# Editing a minibinder against a bacterial RelE/ParE family toxin

The target is a bacterial type II toxin-antitoxin system toxin of the RelE/ParE family.

Target sequence: MTYSVSIKQSAAKAIDKLPREDRLRIITAIDQLKINPIAGSVLKGEFSGLRRIRIGSYRVVYEVQEQKLVVLVVRIGHRREVYR

Starting minibinder: MIERIRRILYRALRRVAPALTGRSFRRLERAIERVLREYRRRAARGEDLEDYYEDAVFMMEHLIERTAARDRREARRRRGGHQ

The predicted pose of the binder on its target:
């Protein structure tokens, strides 16, 4: 059973802004979700139903829509740096 | 740490507040408070909160921005429909 990938417009715009090397790494990782959509860690609390993978300093948050066989990429962005 | 999280999230909310309906503002405020409550609960259990904190802030900022974009679009649509 193979999933298709759909990317929300805001996430697609975020991909377009990335340096080429990072963009390629992220696209490759997203493509792998077609085969293993549960690779990402589940989010908790307010964001249950979503999953997240890490690619270097970036996060990709997505939803697995099992009935549609779609991985919907919701957000891509840099890891937030927290100084306490 | 929780005060820093609160400050980050409420700063993000205030930045877009003029674009929000009252209903959207109250909904986002309640969501922020639920995130802070969950953070406090996990901290009380001695959990390592780095992933929870980063995930929660990352997604709350997204939700705030997305809600504001939706509310702006609705306001623009109503203006365009009257003109």

All structures and binding outcomes here were computed, and none was tested experimentally.

## Design 1: M59L

The binder's Met59, in helix 3, packed against the target's Phe47 and Val61. Against the parent (the best design so far, here the starting one), the M59L variant lost on predicted affinity. No reliable binding pose emerged. Leucine is also hydrophobic, but its shorter, branched side chain may have fitted this patch less well than flexible methionine.

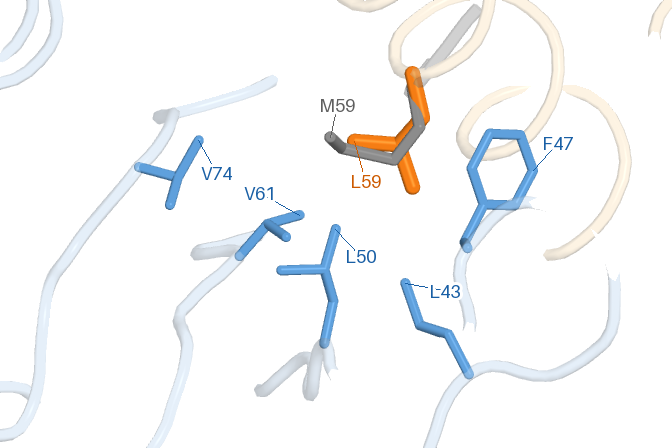
M59L beside the target's Leu43, Phe47 and Val61, with the old side chain gray, the new one orange and target residues blue. Throughout, dashed lines are the polar contacts of just the one model drawn; the text goes by what most predictions agree on, which may be fewer bonds.

## Design 2: E54K

The binder's Glu54, in helix 3, formed salt bridges with the target's Arg59 and Arg79. Predicted binding under E54K was impaired, and the complex could not be modelled with confidence. Lysine probably turned attraction to those arginines into repulsion.

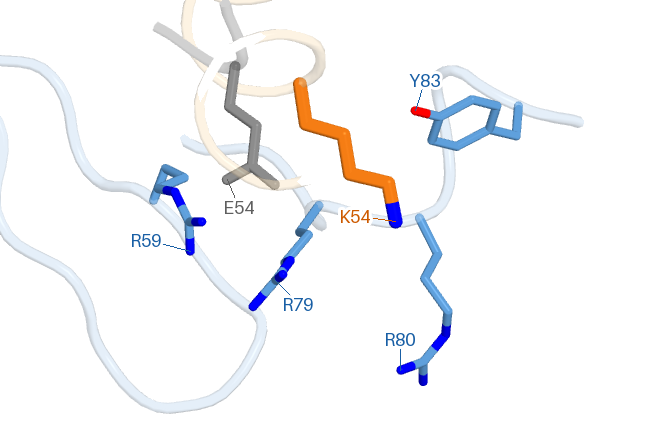
E54K with the target's Arg59, Arg79, Arg80 and Tyr83.

## Design 3: R42Y and D55L

The binder's Arg42, in helix 2, lay against the target's like-charged Lys44. Asp55, in helix 3, touched the target's Leu43 and paired with its Arg52 and Arg59. With R42Y and D55L, the modelled interaction was undermined, and the pose became uncertain. Losing the aspartate's salt bridges plausibly outweighed any relief of repulsion, though neither edit was tried alone.

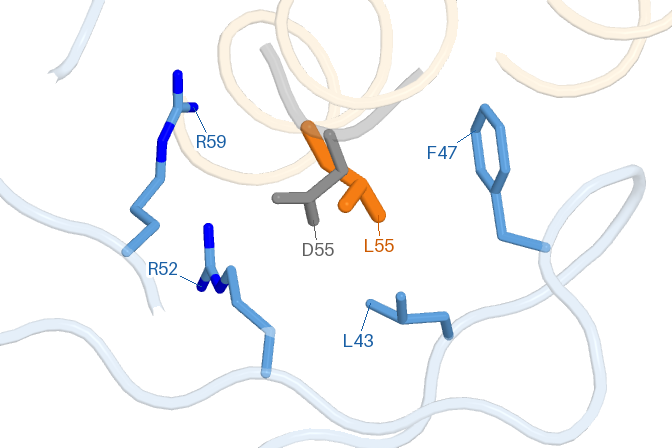
D55L with the target's Leu43, Arg52 and Arg59.

## Design 4: R4N and F58Y

The binder's Arg4, in helix 1, rested on the target's Tyr83. Phe58, in helix 3, lay against the target's Arg59, Val61, Arg75 and Gly77, with a backbone hydrogen bond to Arg75. When R4N and F58Y were applied, binding was expected to weaken, and no dependable pose was found. Tyrosine's hydroxyl may have crowded a snug site, but the shorter residue at position 4 could also have mattered.

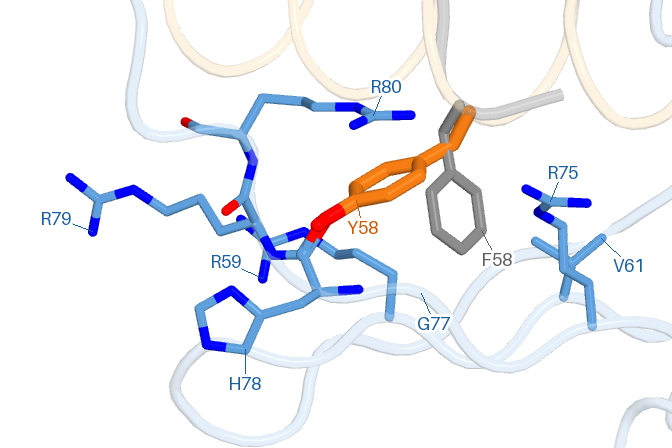
F58Y with the target's Arg59, Val61, Arg75 and Gly77.

## Design 5: R41E

The binder's Arg41, in helix 2, had no lasting contact with the target. R41E was predicted to enhance affinity, and this design became the parent. Glu41 made no steady contact either, but the binder's Tyr52 now packed against the target's Lys44, while Tyr53 left the target's Val82. The contacts offered no clear explanation, though a more negative binder may suit this arginine-rich surface.

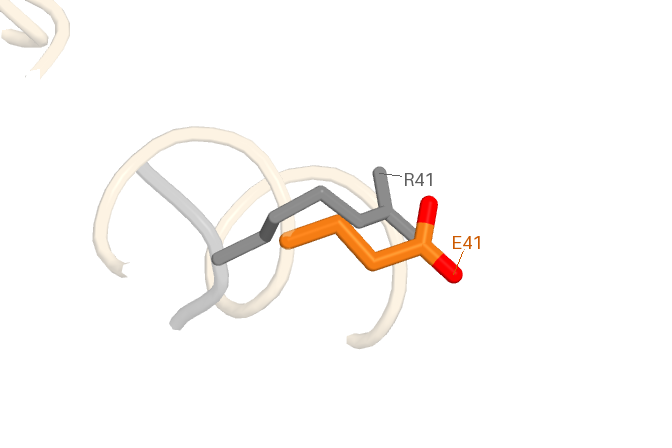
R41E, with no target residue close enough to draw.

## Design 6: L49D and D51E

The binder's Leu49, in the loop before helix 3, made no steady target contact, while nearby Asp51 paired with the target's Arg52 and Arg54. Against the parent, the variant with L49D and D51E won on predicted affinity, and both edits were kept.

Asp49 formed a salt bridge with the target's Lys44, and the longer Glu51 reached Arg59 as well as its earlier partners. The binder's Ile8 and Glu50 also gained packing on the target's Val82 and Tyr83, respectively. Better charge pairing likely helped, though each edit's share was unknown.

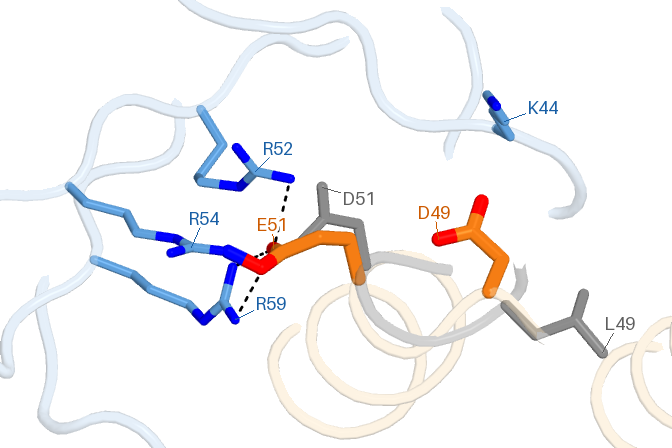
L49D and D51E with the target's Lys44, Arg52, Arg54 and Arg59.

## Design 7: R4Q and D55F

In this parent, the binder's Arg4 touched the target's Val82, and Asp55 still paired with the target's Arg52 and Arg59. Predicted binding under R4Q and D55F was severely impaired, leaving no trustworthy pose. As in design 3, a hydrophobic residue replaced an acid beside arginines, a likely cost, although R4Q may have contributed.

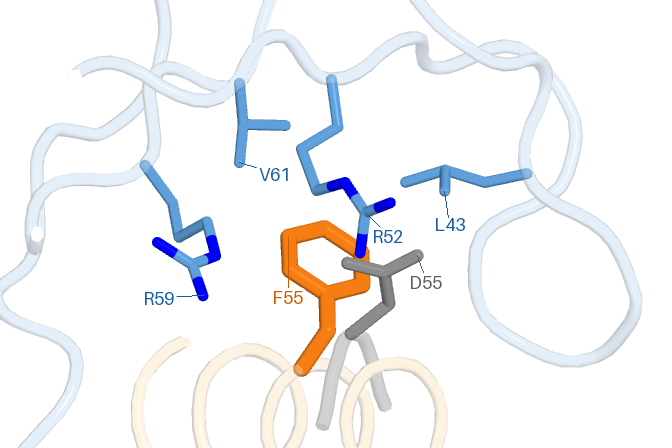
D55F with the target's Leu43, Arg52, Arg59 and Val61.

## Design 8: F58M

The binder's Phe58 still occupied the site formed by the target's Arg59, Val61, Arg75 and Gly77. Due to F58M, the modelled interaction was badly undermined, and the binder's placement became unreliable. This lone edit suggested that hydrophobicity was not enough, and that the site favored a flat, rigid phenyl ring.

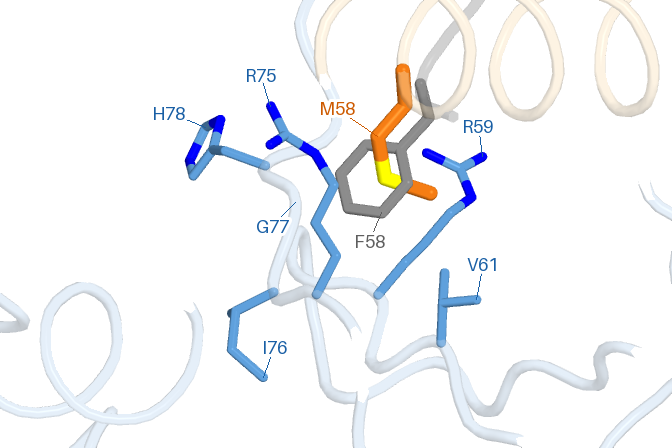
F58M with the target's Arg59, Val61, Arg75 and Gly77.

## Design 9: E61L

The binder's Glu61, in helix 3, packed against the target's Arg80 and formed a salt bridge with it. When E61L was applied, binding was expected to weaken sharply, and no convincing complex formed. Leucine could offer packing but no charge, so the lost salt bridge was the likely cause.

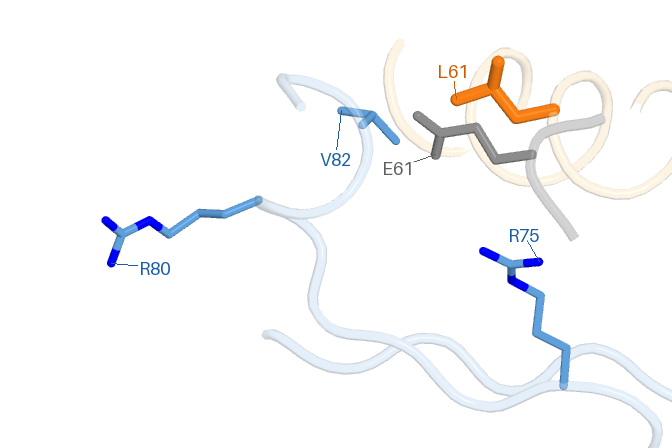
E61L with the target's Arg75, Arg80 and Val82.

## Design 10: E54D and H62D

The binder's Glu54 paired with the target's Arg59 and Arg79, while His62, further along helix 3, lay against the target's Arg75. Together, E54D and H62D were predicted to reduce affinity greatly, and the pose was unresolved. Position 54 kept its charge, so losing histidine's packing may have been the greater cost, but the pair could not settle this.

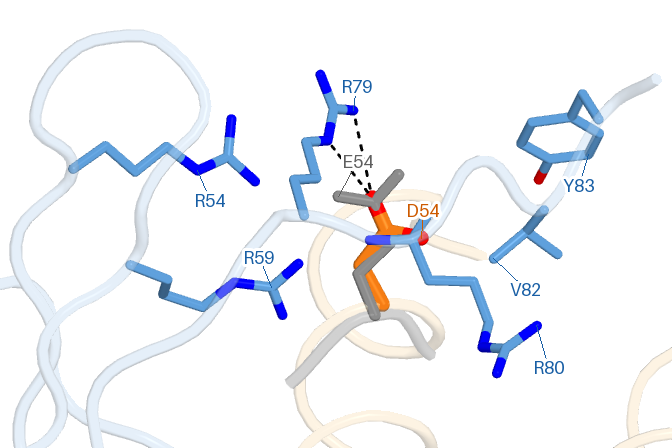
E54D with the target's Arg59, Arg79 and Tyr83.

## Design 11: Y39M

The binder's Tyr39, in helix 2, did not steadily touch the target. Against the parent, the Y39M variant won on predicted affinity and took its place.

Met39 also stayed off the interface. The binder's Arg42 lost its like-charge contact with the target's Lys44, Glu51 gained packing on the target's Arg52, and Ile8 left the target's Val82. A small adjustment of the helices may have eased repulsion, but any such effect was indirect.

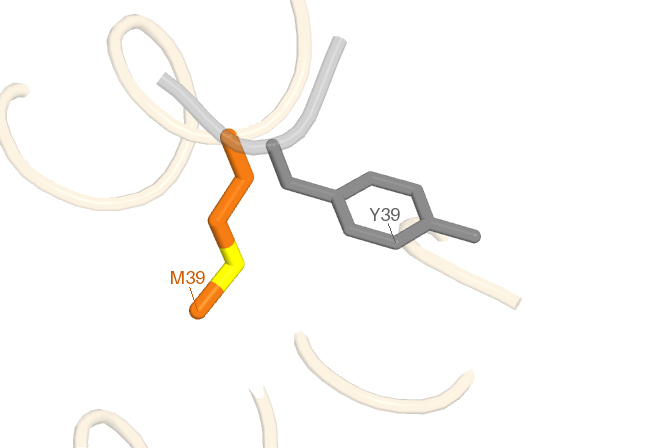
Y39M, with no target residue near enough to show.

## Design 12: M1Q and F58G

The binder's N-terminal Met1 touched the target's Val82 and Tyr83, and Phe58 now contacted the target's Ile76 along with its earlier partners. Predicted binding under M1Q and F58G was greatly impaired, with no credible pose. Glycine removes the ring and tends to destabilize helices, which probably mattered most given F58M, though M1Q was not tested separately.

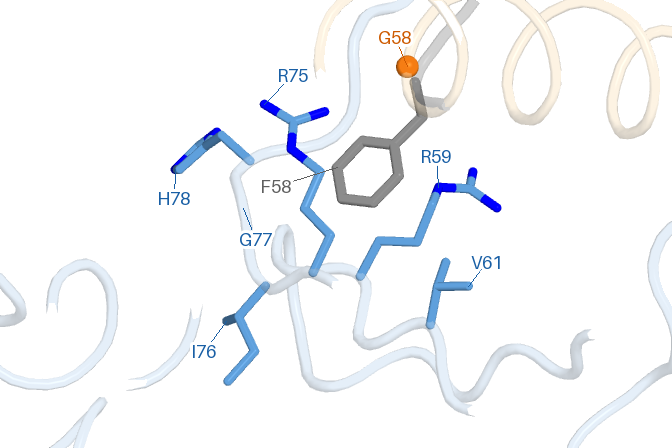
F58G, overlaid on the parent's pose, with the target's Arg59, Val61, Arg75 and Ile76.

## Design 13: E61L

In the parent carrying Y39M, the binder's Glu61 retained its salt bridge with the target's Arg80. Due to E61L, the computed interaction was heavily undermined, again without a reliable pose. The same result in a second parent strengthened the case for an acid here.

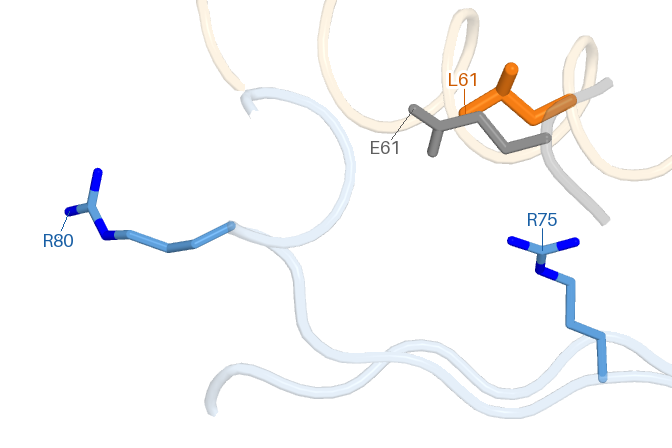
E61L with the target's Arg75 and Arg80.

## Design 14: E54R and E61P

The binder's Glu54 paired with the target's Arg59 and Arg79, and Glu61 with its Arg80. When E54R and E61P were applied, binding was expected to weaken drastically.

The binder shifted, with Arg54 close to the target's like-charged Arg59 and Pro61 against the target's Arg75 and Tyr83. The binder's Met59 and Leu63 gained packing, while Met1, Ile8 and Glu38 lost some. Both edits removed salt bridges, and proline may also have distorted helix 3.

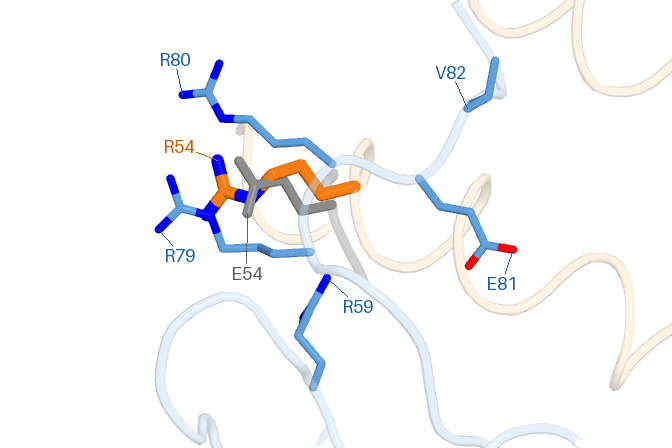
E54R with the target's Arg59, Arg79 and Arg80.

## Design 15: E54D and A56T

The binder's Glu54 bridged the target's Arg59 and Arg79, while Ala56, also in helix 3, only grazed the target's Phe47. Together, E54D and A56T were predicted to enhance affinity, and both were carried forward.

Asp54 kept the salt bridges and added hydrogen bonds to the target's Tyr83, while the larger Thr56 packed against Phe47. The binder's Arg4 and Ile8 also settled on Tyr83, although Glu51 lost its packing on the target's Arg52. Either edit could have driven the gain. Aspartate was evidently acceptable here, so design 10's loss may have come from H62D or from its different parent.

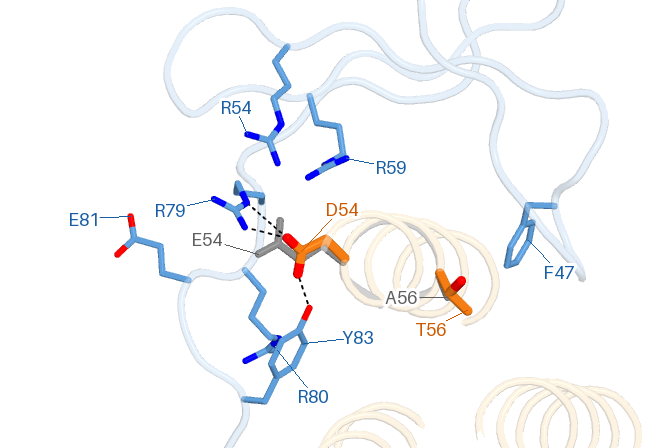
E54D and A56T with the target's Phe47, Arg59, Arg79 and Tyr83.

## Design 16: E50L and M59Y

In helix 3, the binder's Glu50 paired with the target's Arg79, and Met59 rested on the target's Phe47 and Val61. Against the parent, the variant with E50L and M59Y lost heavily on predicted affinity and gave no dependable pose. The missing salt bridge, a bulky ring in a site that seemed to prefer methionine, or both could have been responsible.

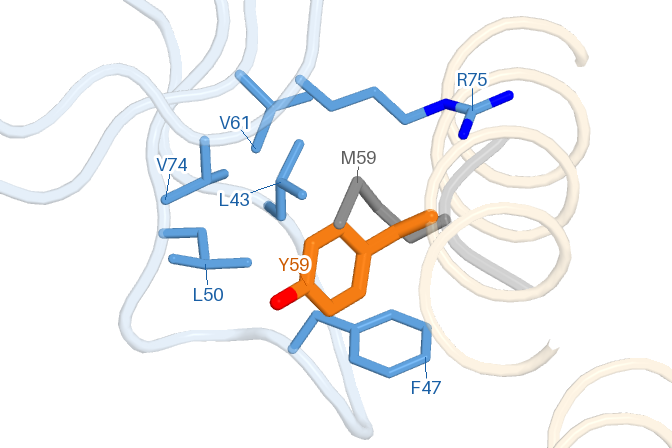
M59Y with the target's Leu43, Phe47, Val61 and Arg75.

## The resulting binder

Design 15 was the best overall, carrying Y39M, R41E, L49D, D51E, E54D and A56T. Its interface was modelled with confidence, and its predicted binding was far better than the starting design's.

Final sequence: MIERIRRILYRALRRVAPALTGRSFRRLERAIERVLREMRERAARGEDDEEYYDDTVFMMEHLIERTAARDRREARRRRGGHQ

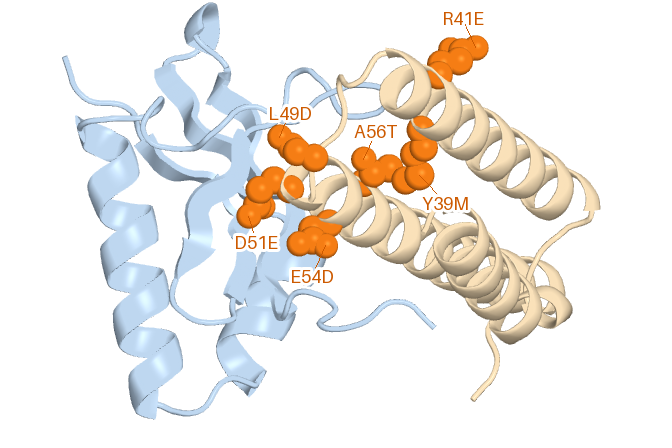
The final complex, with the target pale blue, the binder pale orange and side chains that differ from the start shown as orange spheres.

## What this target wants from a binder

The predictions favored acids along helix 3 and its preceding loop, facing the target's basic residues. The binder's Asp49 met Lys44, while Glu50, Glu51, Asp54 and Asp55 served the cluster of Arg52, Arg54, Arg59 and Arg79, and Glu61 met Arg80.

They also favored well-matched packing: phenylalanine at binder position 58, against the target's Val61 and Arg75, and methionine at 59, against Phe47 and Val61. Thr56 and Met60 added contact with Phe47, His62 lay on Arg75, and helix 1 covered the target's Tyr83. Away from the interface, Met39 and Glu41 each improved predicted binding.

The predictions argued against a positive charge at binder position 54, leucine at 61, and even conservative replacements of Phe58 or Met59. Hydrophobic residues at 50 or 55, aspartate at 62 and proline at 61 also looked unfavorable, though these were seen only alongside other edits.